Editing an antibody Fv against archaeal SRP19

The starting design is an antibody Fv modelled on the archaeal signal recognition particle 19 kDa protein (SRP19).

Target: MSSKKPTVIYPEYFDVRLKRSEGRKVPASEAVKSPNIDELSIILSKLGCDFSISESRHPSNWASSKGCLKVNAQFSKTQLLHKLGAGLKELRKTN

Starting design: VH: EVQLQQSGAELVKPGASVKLSCTASGFDIKKAIMHWVKQRPEQGLEWIGRIIPEYGIIRYDPKFQGKATITADTSSNSAYLQVSSLTSEDTAVYYCARSYVGQRDLPYWGQGTSVTVSS VL: DIQMTQTTSSLSASLGDRVTISCRASQDIDYKLNWYQQKPDGTVKLLIYYADKLQSGVPSRFSGSGSGTDYSLTISNLEQEDVATYFCQQSYGLSFTFGGGTKLEIK

All structures and binding effects here are a prediction model's plausible guesses, and none is measured. Binder residues carry H: for the heavy chain or L: for the light, target residues have no prefix, and numbering runs sequentially along each chain.

The heavy chain covers a target helix, with H:I52, H:Y55, H:I57 and H:V101 gathered around I42. H:R50 forms a salt bridge with D38, and H:R59 forms one with E55. On the light chain, L:L94 lies against I37, I53, E55 and G67, L:Y92 rests on K66, and L:D30 pairs with R17. Each mutant is made from and compared with the baseline, the best design so far.

1. Does H:I57L send predicted binding up or down, or leave it flat? Up. In CDR-H2, isoleucine touches S41 and I42, while leucine keeps both and also reaches F51. Moving the branch one carbon outward probably suits the surface beside the helix. This mutant becomes the baseline.

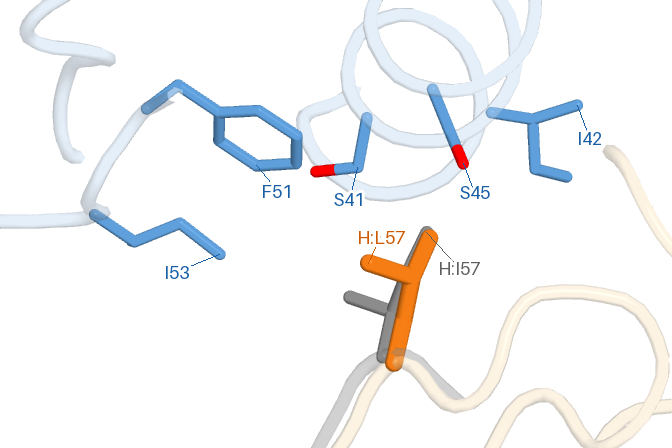
H:I57L, with the old side chain gray, the new one orange, and target residues including S41, I42 and F51 blue. The close-ups each come from a single predicted structure, whose polar contacts are dashed; a bond that most other predictions lack is treated as absent in the text.

2. Do H:L57G and L:L94M leave predicted binding better or worse than the baseline? Far worse. Glycine has no side chain to meet S41, I42 and F51, whereas methionine in CDR-L3 retains leucine's neighbours and adds S54. The lost helix packing is the likelier cause, though the edits are not separated.

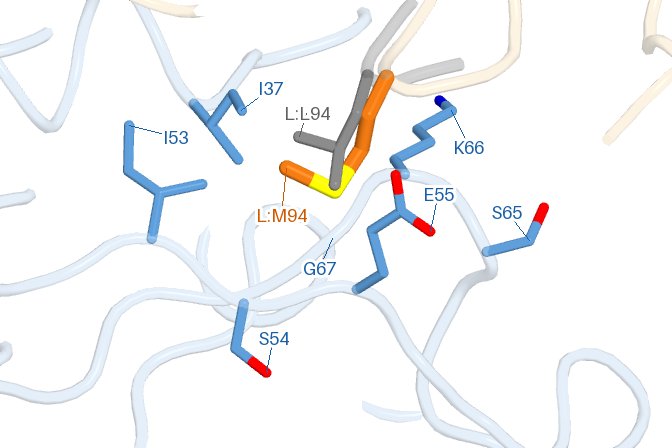
L:L94M among target residues I37, I53, S54 and E55.

3. Would H:I52V with H:V101H hurt how this binder sticks? Yes, the pair is predicted to hurt. The shorter valine in CDR-H2 keeps I42 but loses D38, and histidine in CDR-H3 keeps I42 but loses L91. The H:G102 backbone gains a hydrogen bond to N36, while L:K32 loses one to S34. Thinner packing around I42 may explain the decline.

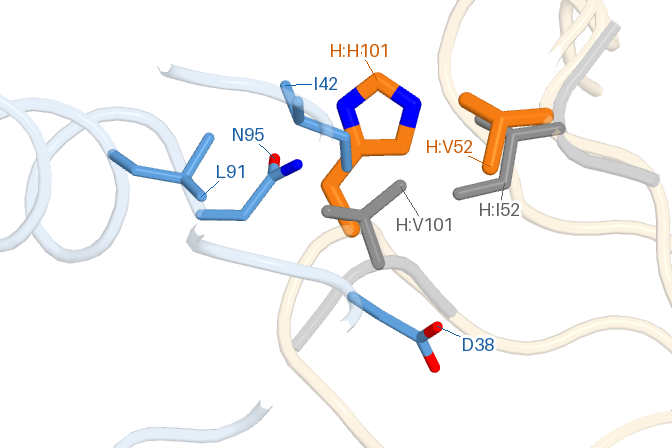
H:V101H and H:I52V near target residues D38, I42 and L91.

4. What is the expected outcome of L:Y50H with L:L94S? Probably unchanged binding. The CDR-L2 tyrosine only grazes R17 and K33, and histidine makes no lasting contact. Serine trades leucine's broad packing for a hydrogen bond to E55 and a backbone one with S65, while H:L57 picks up S45. These gains may offset the loss.

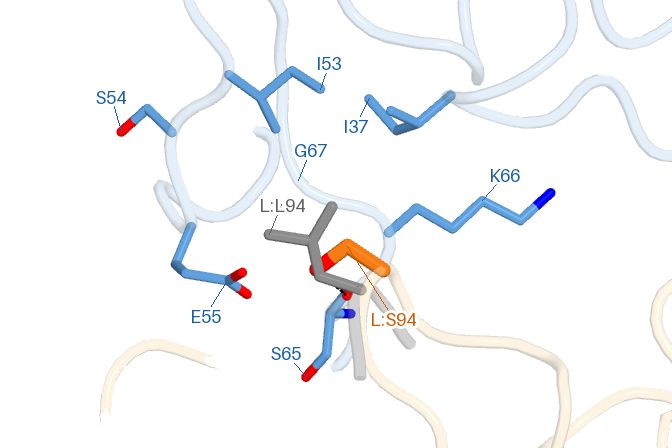
L:L94S beside target residues I53, E55 and S65.

5. Is modelled binding up, down or flat with H:I33L and H:R104E? Flat. Leucine in CDR-H1 sits against D38 as isoleucine does, while glutamate in CDR-H3 gives up most of arginine's contact with N36. Elsewhere H:R59 gains a salt bridge with D38, and L:K32 is no longer close to the similarly charged R17, which may compensate.

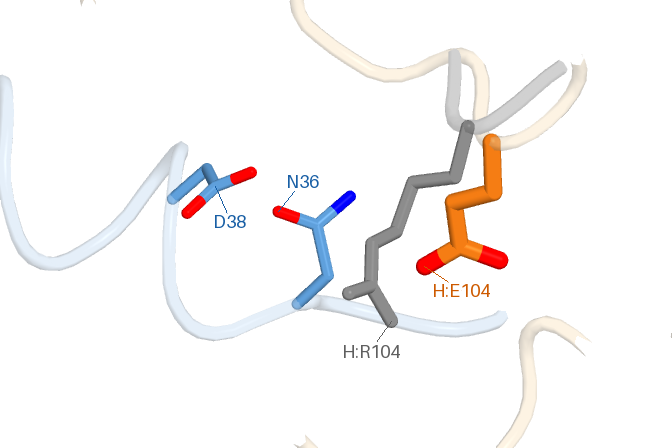
H:R104E near target residues N36 and D38.

6. Is the binder better or worse with L:Y92R and L:L94I? Neither; predicted binding looks about equal. In CDR-L3, arginine preserves tyrosine's contact with K66 and adds a hydrogen bond to S64. Isoleucine holds I53, E55 and G67 but releases I37 and K66, and H:L57 gains S45. The exchanges seem to cancel.

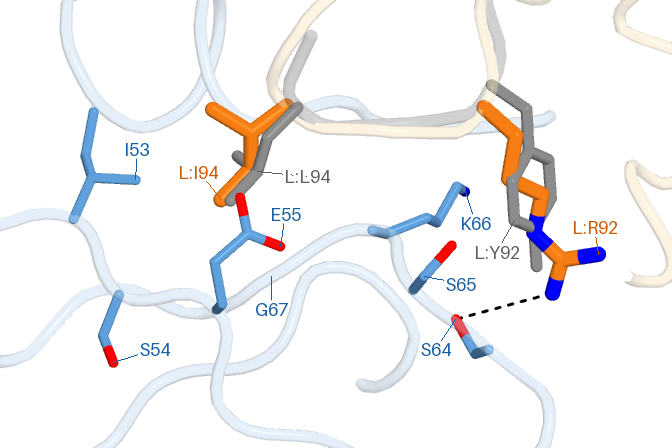
L:L94I and L:Y92R with target residues I53, E55, S64 and K66.

7. Would H:I52T with L:G93T weaken the hold on the target? Yes, it is predicted to hurt badly. In the baseline, H:I52 lies against D38 and I42, and L:G93 just brushes S65. The mutant cannot be placed reliably, so its contacts are unknown. A smaller, polar residue beside I42 could be responsible, as could losing glycine's flexibility.

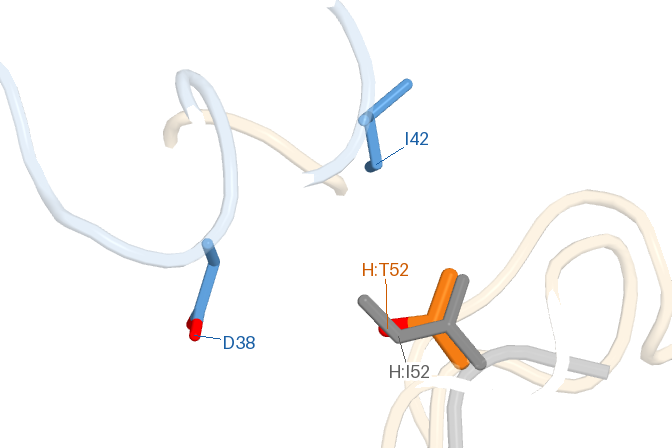
H:I52T with target residues D38 and I42.

8. What is L:D30Q expected to do to binding? Probably nothing. Neutral glutamine in CDR-L1 drops aspartate's salt bridge with R17, and the hydrogen bond from L:K32 to S34 also disappears. That charge pair seems to contribute little, perhaps because water competes for both partners.

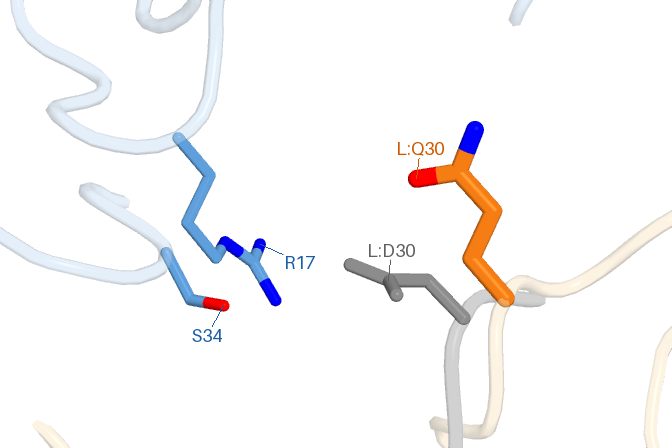
L:D30Q near target residues R17 and S34.

9. Up, down or flat: where does L:D30E take predicted binding? Flat. The longer glutamate keeps the bridge to R17 and adds one to K66, while L:K32 again loses S34. Neither removing nor extending the charge matters much here, so aspartate stays.

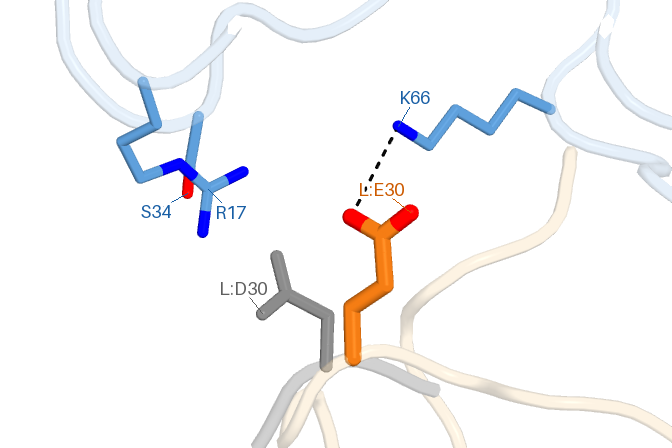
L:D30E near target residues R17, S34 and K66.

10. Do H:Y100N and H:V101I make computed binding better or worse? Better. In CDR-H3, neither tyrosine nor asparagine at H:100 has a stable target contact. Isoleucine touches I42, where valine touches both I42 and L91, and H:L57 gains S45. The contacts do not clearly explain the gain, though a snugger fit or altered loop shape might. Both edits enter the baseline.

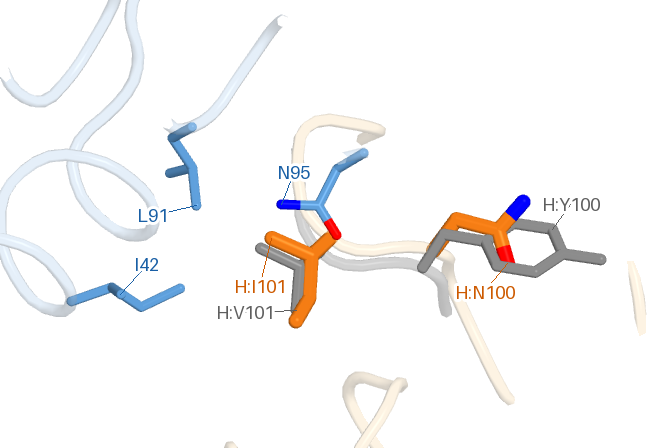
H:V101I and H:Y100N with target residues I42, L91 and N95.

11. Would H:L57I with H:R104Y hurt binding? Yes, that is the prediction. Returning to isoleucine forfeits S45 and F51, and H:Y55 loses S45 too. Tyrosine at H:104 packs against and hydrogen-bonds to N36 and D38, but lacks the salt bridge arginine now makes with D38. The first mutant suggests that the reversion bears at least some of the cost.

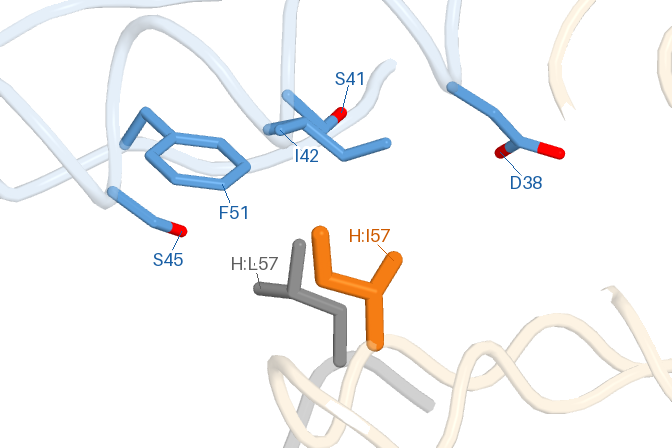
H:L57I beside target residues S41, I42, S45 and F51.

12. What outcome is expected from H:R50L with L:Y92L? Binding probably stays the same. Leucine in CDR-H2 loses the salt bridge and scarcely reaches D38, while leucine at L:92 keeps K66 but not S65. H:I52, H:R59 and H:I101 also shed contacts with D38, I53 and I42, respectively. The contacts do not explain why these losses are tolerated.

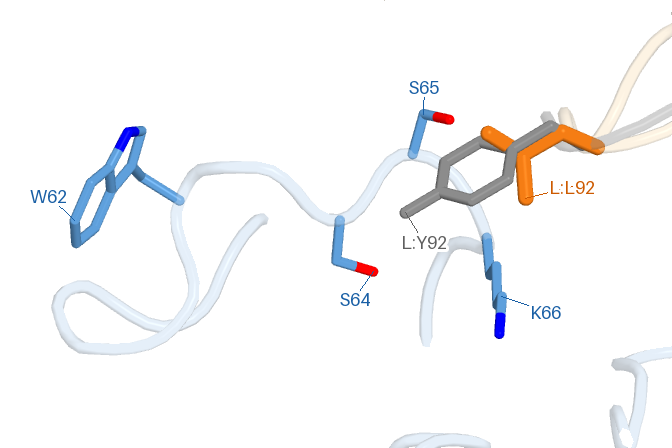
L:Y92L near target residues W62, S65 and K66.

13. Does predicted binding go up, go down or stay flat with L:S91G and L:Y92Q? Up. Neither serine nor glycine at L:91 engages the target steadily. Glutamine keeps K66 and lets go of S65, and L:L94 loses its backbone hydrogen bond with S65. With no contact gained, the benefit might come from how CDR-L3 settles. Both edits are carried forward.

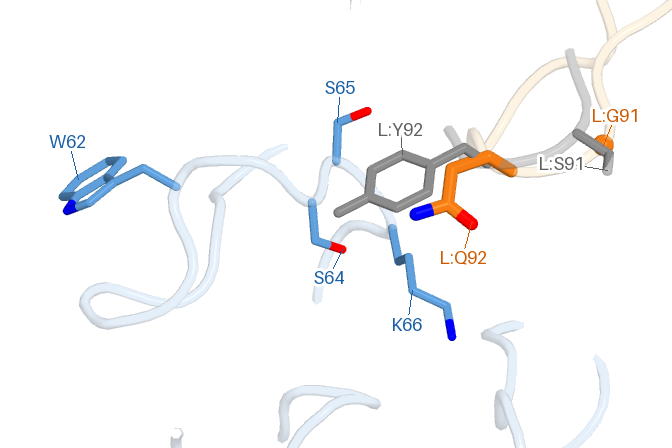
L:Y92Q and L:S91G near target residues W62, S64, S65 and K66.

14. Is modelled binding better or worse after H:I33S and L:L94Y? Much worse. Serine loses only a faint contact with D38. Tyrosine gains S54 and a backbone hydrogen bond with S65 but leaves K66 and G67. L:Q92 also loses K66 and H:I101 loses L91, although H:R59 and H:P62 gain contacts. The bulky ring may shift the interface, but a cost from serine cannot be excluded.

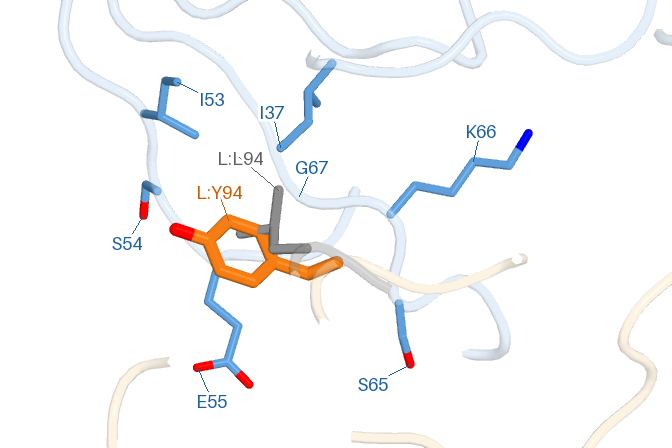
L:L94Y among target residues I37, I53, E55 and K66.

15. Would H:I52E with L:D30S harm the binder's grip? Yes, the predicted loss is large. The original residues supply packing against D38 and I42 and the bridge to R17, and the mutant has no dependable binding position. Since L:D30Q gives up that bridge harmlessly, suspicion falls on glutamate, which would put a negative charge beside acidic D38 and nonpolar I42.

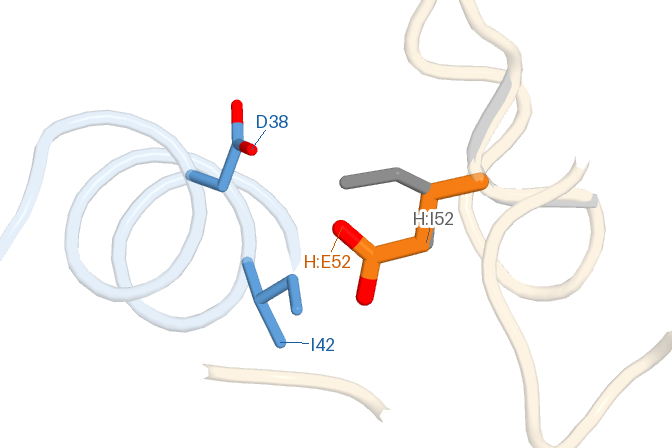
H:I52E laid onto the earlier design's pose, with target residues D38 and I42.

16. What is the expected result of H:I33Y with H:R50K? Probably greatly diminished binding. Tyrosine presses against D38, which isoleucine now only skims. Lysine keeps arginine's salt bridge to D38, and H:R59 adds another. These contacts look favorable and do not account for the result, though crowding around D38 is possible.

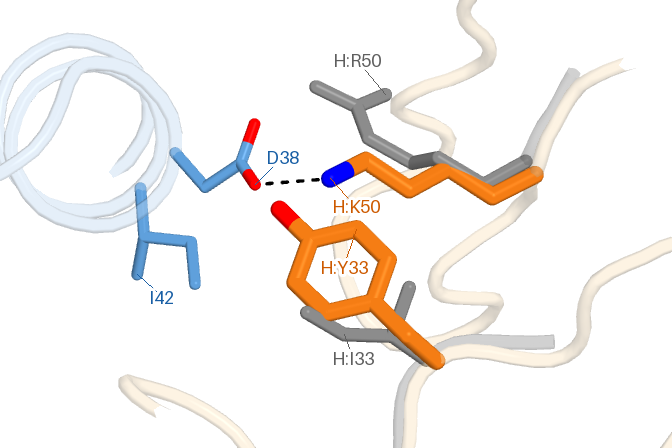
H:I33Y and H:R50K beside target residues D38 and I42.

17. With L:G93L and L:L94V, is computed binding up, down or flat? Flat. Glycine hardly meets S65, whereas leucine at L:93 reaches E55 and K66. The smaller valine retains only I37 from the old packing and gains a backbone hydrogen bond to E55. H:R59 and L:Q27 bond to the backbones of I53 and S65, respectively. Neighbours appear to cover for the shorter side chain.

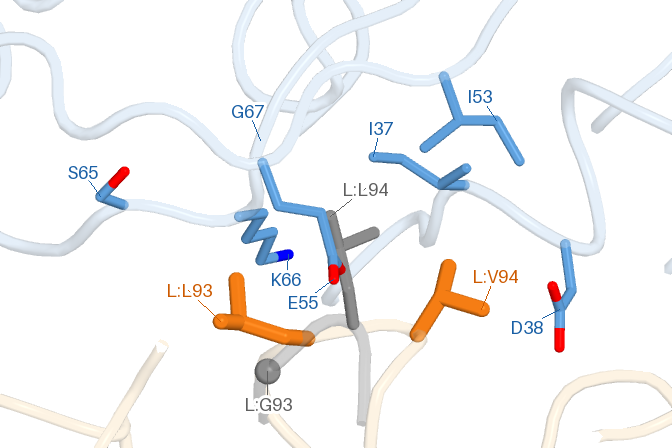
L:L94V and L:G93L with target residues I37, E55 and K66.

18. Does H:L57Y leave predicted binding better or worse than the baseline? Far worse. Leucine here touches S41 and I42. Tyrosine keeps S41, reaches F51 and hydrogen-bonds to S45, and H:I33 gains D38, but H:57 no longer meets I42. This lone edit suggests that a compact fit against I42 matters more than added contacts nearby.

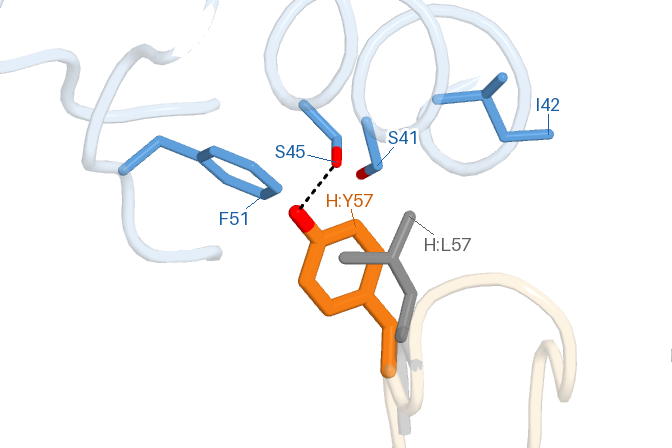
H:L57Y beside target residues S41, I42, S45 and F51.

The best design overall is mutant 13, which carries H:I57L, H:Y100N, H:V101I, L:S91G and L:Y92Q. It is predicted to bind far better than the start, with a confidently modelled interface.

Final design: VH: EVQLQQSGAELVKPGASVKLSCTASGFDIKKAIMHWVKQRPEQGLEWIGRIIPEYGLIRYDPKFQGKATITADTSSNSAYLQVSSLTSEDTAVYYCARSNIGQRDLPYWGQGTSVTVSS VL: DIQMTQTTSSLSASLGDRVTISCRASQDIDYKLNWYQQKPDGTVKLLIYYADKLQSGVPSRFSGSGSGTDYSLTISNLEQEDVATYFCQQGQGLSFTFGGGTKLEIK

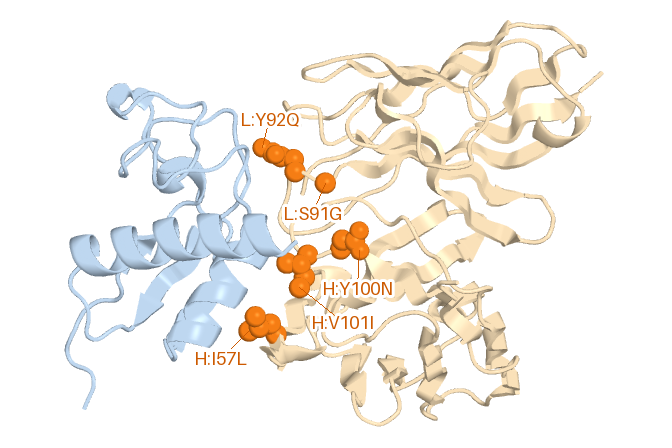
The final complex, with the target pale blue, the binder pale orange and side chains that differ from the start as orange spheres.

The predictions favor nonpolar packing around target I42, supplied by H:I52, H:Y55, H:L57 and H:I101. The evidence is cleanest at H:57, where leucine beats isoleucine and far outperforms tyrosine. Isoleucine looks worth keeping at H:52, since every smaller, polar or charged replacement fares worse, though always alongside another edit. H:N100 with H:I101, and L:G91 with L:Q92, are favored as pairs.

Around this core, H:R50 and H:R104 pair with D38, H:R59 with E55, and L:D30 with R17, although the bridges from H:R50 and L:D30 appear dispensable. L:L94 covers the patch around I37 and I53, where serine, valine and isoleucine are tolerated in the pairs tried, while methionine and tyrosine appear only in much poorer mutants. The predictions argue against stripping packing from I42, placing an acid at H:52 or an aromatic ring at H:57, and combining H:I33Y with H:R50K.